Nanobody design against Immunity protein 26

The target was Immunity protein 26 from Pseudomonadota.

Target sequence: MKVKYTEGDVFIIPLEKKFAICQILFSPKGKFKKVIGFCVLFIQSDKLFRNDGVLEPINIIDMGKETKVVFTGNQNIKNGSWEIVDHVDLNEDKKKLKIFNYAGGLYDGEDEIRRIPVSEYSHYTSMEVCGFELVKNILMSI

Starting nanobody, numbered sequentially along the chain: QVQLQESGGGLVQAGGSLRLSCAASGNTFSLSTMGWYRQAPGKEREFVAAIFFDGNTNYADSVKGRFTISRDNAKNTVYLQMNSLKPEDTAVYYCASDGGYYWGQGTQVTVSS

The two are predicted to dock like this:
């Protein structure tokens, strides 16, 4: 049975002794449909989402670069392993986190804006599609 | 982390062929988008080809019809078959993941006239 999901959904990634409370930023339907983009809102000892303050994405370090978005496969959302627990509409700052470089195409969500030269890659987030083990390793290091 | 190692470069005459390999280790290869890039002396590194985790491919216009990217997920390896080579293909070729977060060390391709 496949879980339905959309941008703004809040979900949980279990991390051994703690939980990452995450929010879906990118849930495409076209060629990227096997991918999600998400941010981390909290790392905490329980899985209760407390919508009682600032929901600012946590900065994540990948290869020495800060990012607020992680791209990964959609399977753990679809099978329910990463349980959806709430929904909060994305604000304008979070919508900008869907601007990314994908093999030299600069995208806004599913729409390719233009091609960019390699010299511009560092100006944008790259869509690095992380396997689930790498996702856990990144989140465990927060 | 991901480690990428290229091989298969060398010297070849114009019109010839080479096959480059890039072995990946570390993270889940089958979900990664992999690509080939090249850098000639005195020039900026440029995109050559990419293969996405769903099997779709993309090529720079300068190599379309001559180069073919493919992947073997069981071996965690991506390949670049280069046919009808021209002297302007001379460069160091780099394997990279998803928009250049992880890079290999490069392999030299030299095409003589």

All structures here were computed, so every effect on binding is a prediction and not a measurement.

The first trial changed the nanobody's phenylalanine 53 to asparagine, in CDR2, and the modelled interface deteriorated. A small polar amide replaced an aromatic ring, but neither design had a reliable pose from which to read a cause.

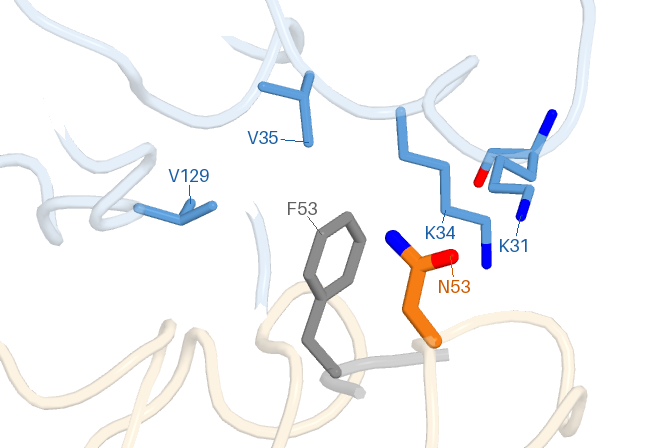
Phenylalanine 53 to asparagine near target Lys34, Val35 and Val129, with the old side chain gray, the new one orange and target residues blue. Each close-up shows one of several predicted models, with close polar atoms joined by dashes; the text goes by what most predictions agree on, which may be fewer bonds.

Leucine 31 to arginine in CDR1, together with serine 97 to tryptophan in CDR3, was predicted to be damaging. Both added bulk, and arginine added charge, but the binder's placement remained uncertain and neither could be singled out.

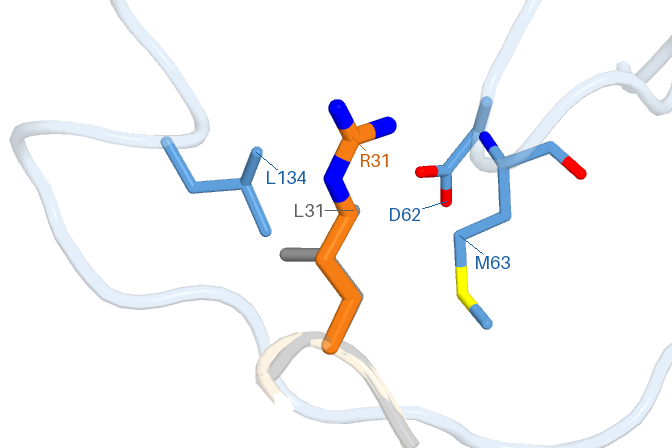
Leucine 31 to arginine near target Asp62, Met63 and Leu134, with the old binder laid onto the new pose.

Glycine 99 to aspartate made the nanobody less likely to bind, by the model. It put a negative charge at a flexible point in CDR3, with no dependable contacts to explain the result.

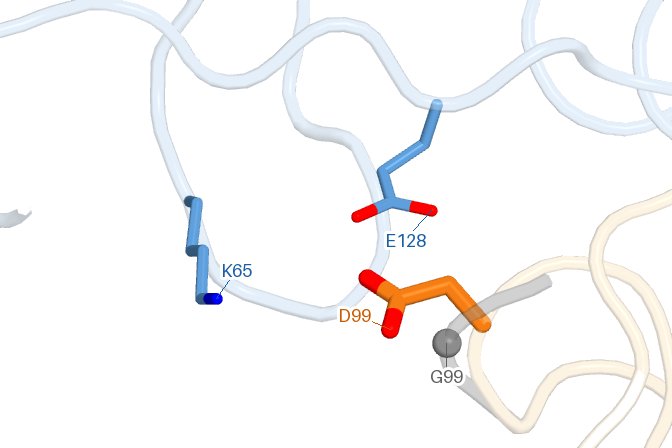
Glycine 99 to aspartate near target Lys65 and Glu128, with the old binder superposed on the new pose.

Tyrosine 101 to glutamine, also in CDR3, was predicted to be tolerated. The pose stayed unresolved, and the starting design remained the parent sequence.

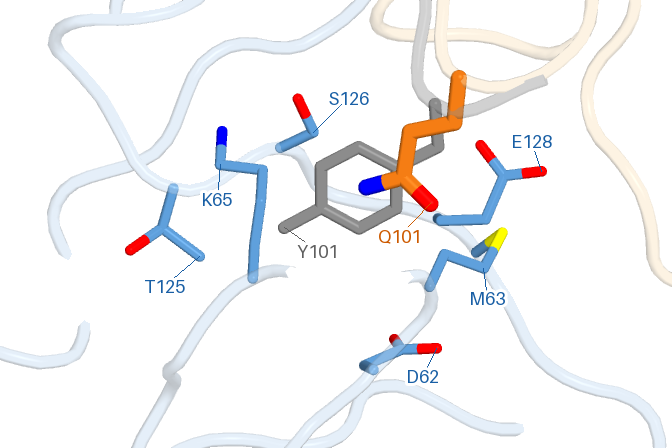
Tyrosine 101 to glutamine beside target Met63, Lys65 and Glu128.

With phenylalanine 52 to methionine, in CDR2, the modelled interface improved. A credible pose emerged, with Met52 against the target's loop residue Phe32 and strand residues Val35 and Tyr102. A flexible hydrophobic chain may have fitted this patch more easily than a rigid ring. This design became the parent sequence.

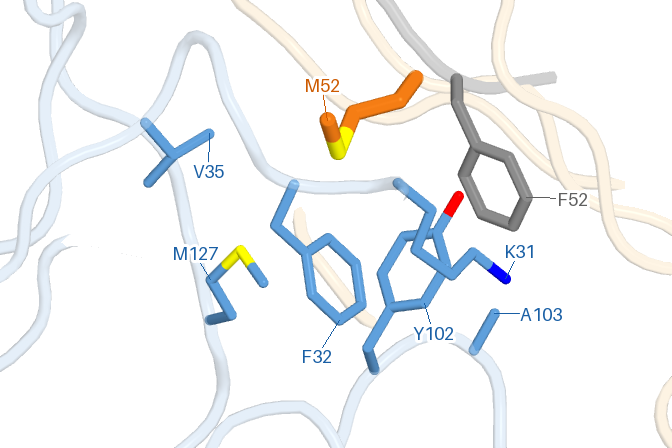
Phenylalanine 52 to methionine among target Phe32, Val35 and Tyr102.

Tyrosine 101 to methionine left the modelled interface about as good as before. The tyrosine had rested on target Met63 and hydrogen-bonded to its backbone. Methionine kept only the packing, suggesting that the bond mattered little. The mutation was not retained.

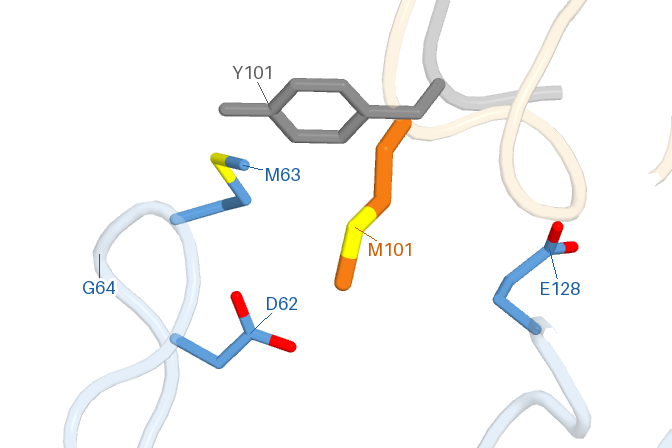
Tyrosine 101 to methionine next to target Met63 and Glu128.

Threonine 33 to isoleucine in CDR1, paired with phenylalanine 53 to tyrosine, was predicted to be damaging. Ile33 lay against target Tyr102, as the threonine had. Tyr53 kept the phenylalanine's contacts with target Lys34 and Val35 but lost Val129, and the binder's Tyr101 lost its bond to the target Met63 backbone. An added hydroxyl might suit those valines poorly, though either mutation could have been responsible.

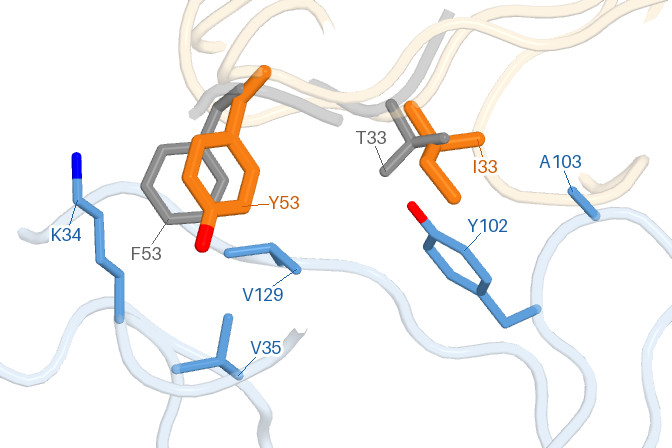
Threonine 33 to isoleucine and phenylalanine 53 to tyrosine, with target Lys34, Val35, Tyr102 and Val129.

After asparagine 56 to threonine, in CDR2, the modelled interface deteriorated. Asn56 had hydrogen-bonded to the backbone of target Lys31, and the variant could not be placed with confidence. Threonine's shorter reach may have ruled out that bond.

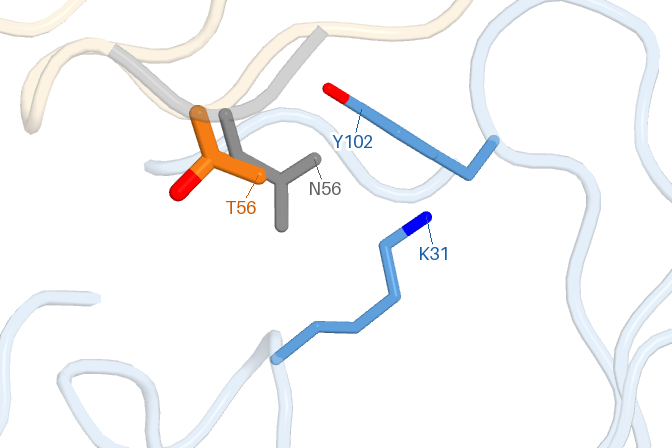
Asparagine 56 to threonine near target Lys31 and Tyr102.

Leucine 31 to isoleucine lowered the predicted likelihood of binding. Leu31 had sat against target Gly131, whereas the variant had no settled pose. Since the two side chains are similarly hydrophobic, isoleucine's branch near the backbone was a plausible cause.

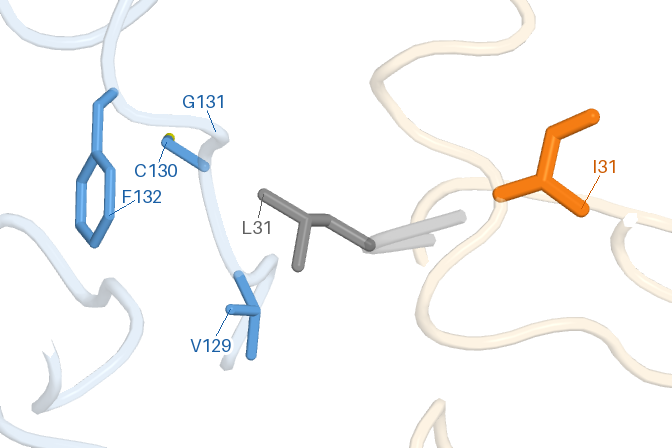
Leucine 31 to isoleucine near target Val129, Gly131 and Phe132, with the variant laid onto the earlier pose.

Phenylalanine 53 to valine was predicted to be damaging. The ring had spanned target Lys34, Val35 and Val129, and without it the pose became unreliable. Valine was probably too small to cover both valines and the hydrocarbon stem of the lysine.

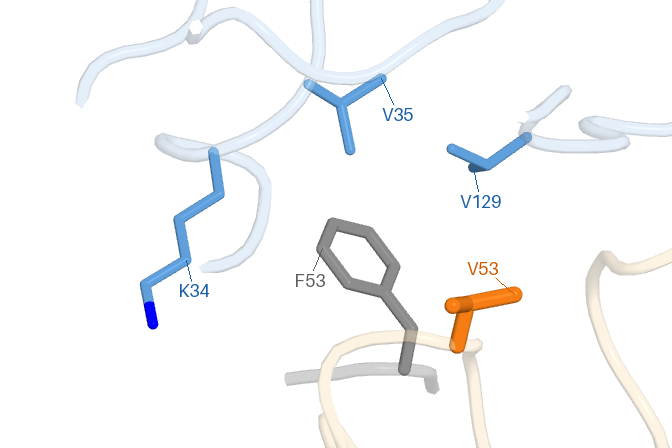
Phenylalanine 53 to valine facing target Lys34, Val35 and Val129.

When phenylalanine 53 to tyrosine was combined with aspartate 54 to proline, the modelled interface deteriorated. Both CDR2 residues had touched target Lys34, and no clear pose survived. Proline removed a negative charge near that lysine and constrained the backbone, but its effect could not be separated from the tyrosine's.

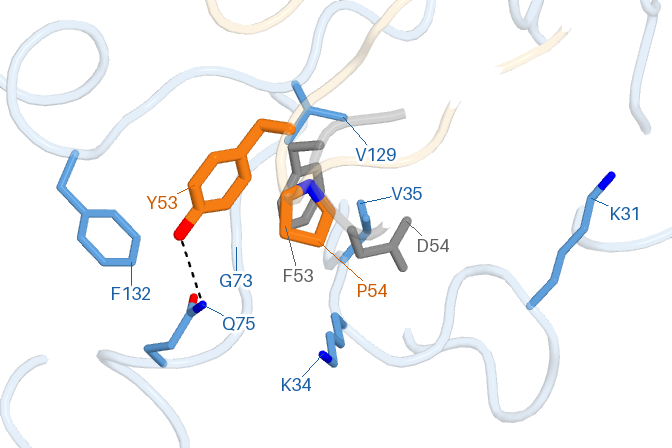
Phenylalanine 53 to tyrosine and aspartate 54 to proline, near target Lys34, Val35 and Val129.

Methionine 52 to leucine with phenylalanine 53 to tyrosine gave a design less likely to bind, by the model. Leu52 kept target Tyr102 but lost Phe32 and Val35, while Tyr53 held only target Val129. The thinner hydrophobic packing probably explained the result, although both mutations may have contributed.

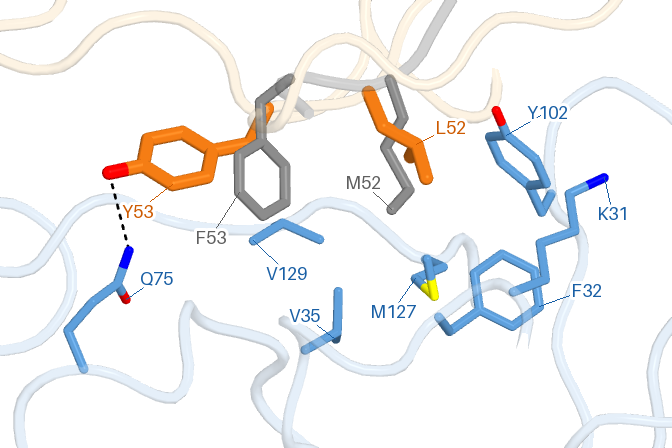
Methionine 52 to leucine and phenylalanine 53 to tyrosine, with target Phe32, Val35, Tyr102 and Val129.

Phenylalanine 53 to leucine plus aspartate 54 to glutamate was predicted to be severely damaging. The parent sequence's contacts with target Lys34, Val35 and Val129 gave way to an uncertain pose. Hydrophobicity and charge were both conserved, so shape and length seemed to matter at one or both positions.

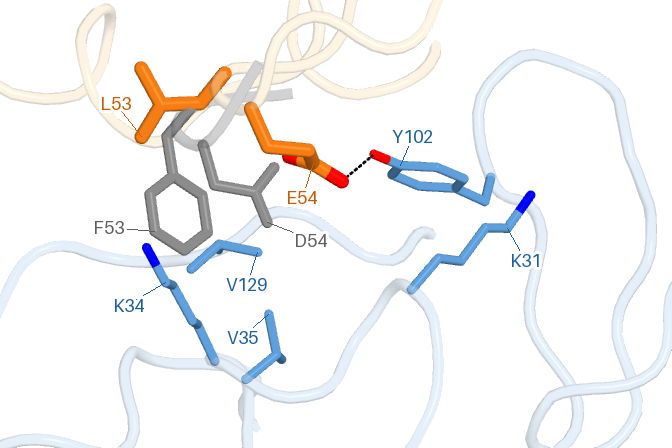
Phenylalanine 53 to leucine and aspartate 54 to glutamate, near target Lys34, Val35 and Val129.

On changing aspartate 98 to threonine, in CDR3, the modelled interface improved greatly. Asp98 had lain against target Glu128, placing like charges together. Thr98 packed against target Tyr102 instead, while Glu128 gained hydrogen bonds from the binder's Ser97 and Gly99 backbone and contact with its Tyr101. Relieving the repulsion probably let CDR3 gather around the glutamate, outweighing the lost bonds from binder Asn56 and Tyr101 to the target backbone. This became the parent sequence.

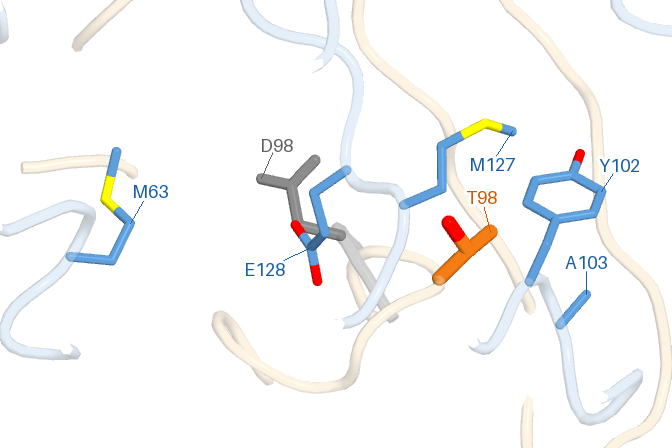
Aspartate 98 to threonine among target Tyr102, Ala103, Met127 and Glu128.

Serine 32 to glycine in CDR1, made with tyrosine 101 to serine, was predicted to be advantageous. Binder position 32 only grazed target Val129, before and after. Tyr101 had leaned on target Met63, Lys65 and Glu128, whereas Ser101 kept Met63 and hydrogen-bonded to Glu128 through both backbone and side chain. Elsewhere, binder Thr33 and Thr98 gained bonds to the backbones of target Val129 and Met127, respectively, and framework Phe47 met target Arg115. A small hydroxyl-bearing residue plausibly suited the glutamate, but the glycine may also have helped by loosening CDR1. Both were carried forward.

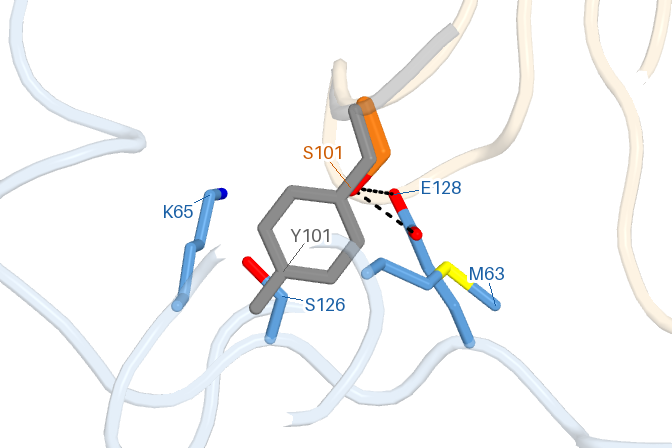
Tyrosine 101 to serine beside target Met63, Lys65 and Glu128.

Glycine 99 to lysine made the design far less likely to bind, by the model. The Gly99 backbone had bonded to target Glu128, and the variant lacked a trustworthy pose despite offering a complementary charge. With aspartate also unfavorable here earlier, the position seemed to need glycine's small size or backbone freedom.

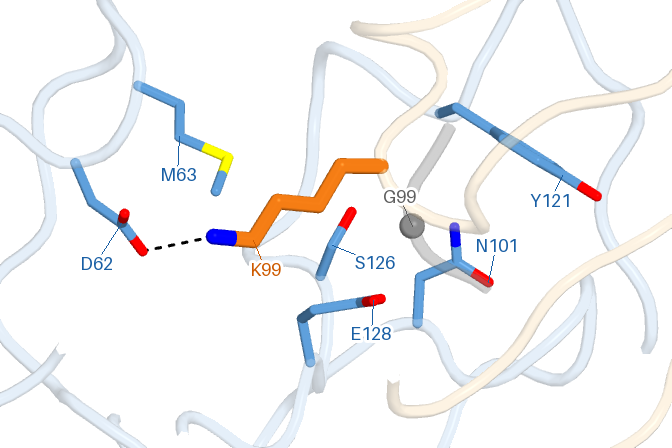
Glycine 99 to lysine near target Tyr121, Ser126 and Glu128.

With threonine 98 to glycine, the modelled interface deteriorated sharply. Thr98 had packed against target Tyr102 and Ala103, made a backbone-to-backbone bond with Ala103 and bonded to the target Met127 backbone. Gly98 merely brushed target Glu128. Binder Thr33 also lost its hold on target Val129, as did Phe47 on target Arg115. Threonine thus appeared to provide an anchor in addition to removing a charge.

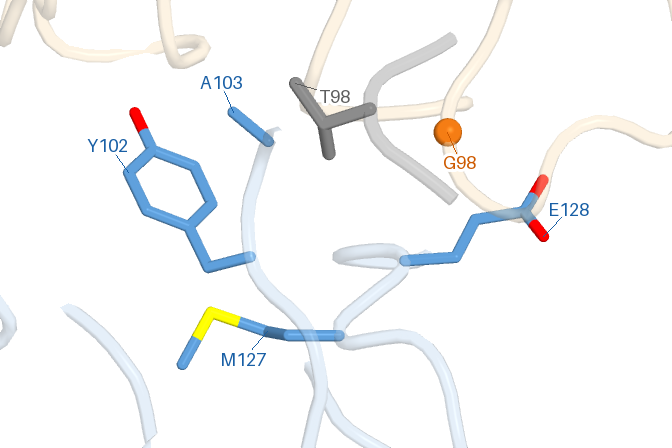
Threonine 98 to glycine among target Tyr102, Ala103, Met127 and Glu128.

The best design carried serine 32 to glycine, phenylalanine 52 to methionine, aspartate 98 to threonine and tyrosine 101 to serine. It had a confidently modelled interface and was predicted to be far more likely to bind than the start.

Final sequence: QVQLQESGGGLVQAGGSLRLSCAASGNTFSLGTMGWYRQAPGKEREFVAAIMFDGNTNYADSVKGRFTISRDNAKNTVYLQMNSLKPEDTAVYYCASTGGSYWGQGTQVTVSS

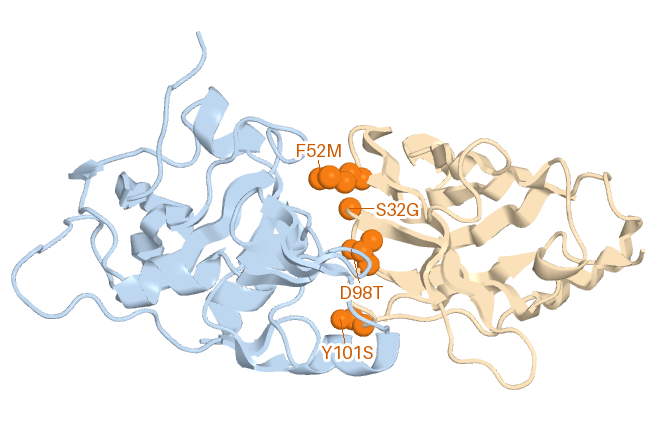
The final complex, with the target pale blue, the binder pale orange and side chains that differ from the start as orange spheres.

The predictions favor a binder that surrounds target Glu128 with neutral hydrogen-bond donors, here Ser97, Ser101 and the backbones of Gly99 and Gly100. Beside them, they favor threonine at binder position 98, whose methyl group can pack while its hydroxyl reaches the target backbone. They also favor hydrophobic cover from CDR2, with flexible Met52 on target Phe32 and Tyr102, and the Phe53 ring across target Lys34, Val35 and Val129. Binder Thr33 supported this arrangement at target Val129, and framework Tyr37, Phe47 and Trp103 extended it toward target Arg115, Val118 and Tyr121, though the framework was never varied.

By the model, the things to avoid are an acid or a glycine at binder position 98, either charge at 99, and a smaller side chain at 53. Tyrosine at 53 was also disfavored, but only ever alongside other mutations, and even modest changes to binder Leu31 and Asn56 were predicted to be costly where they were tried.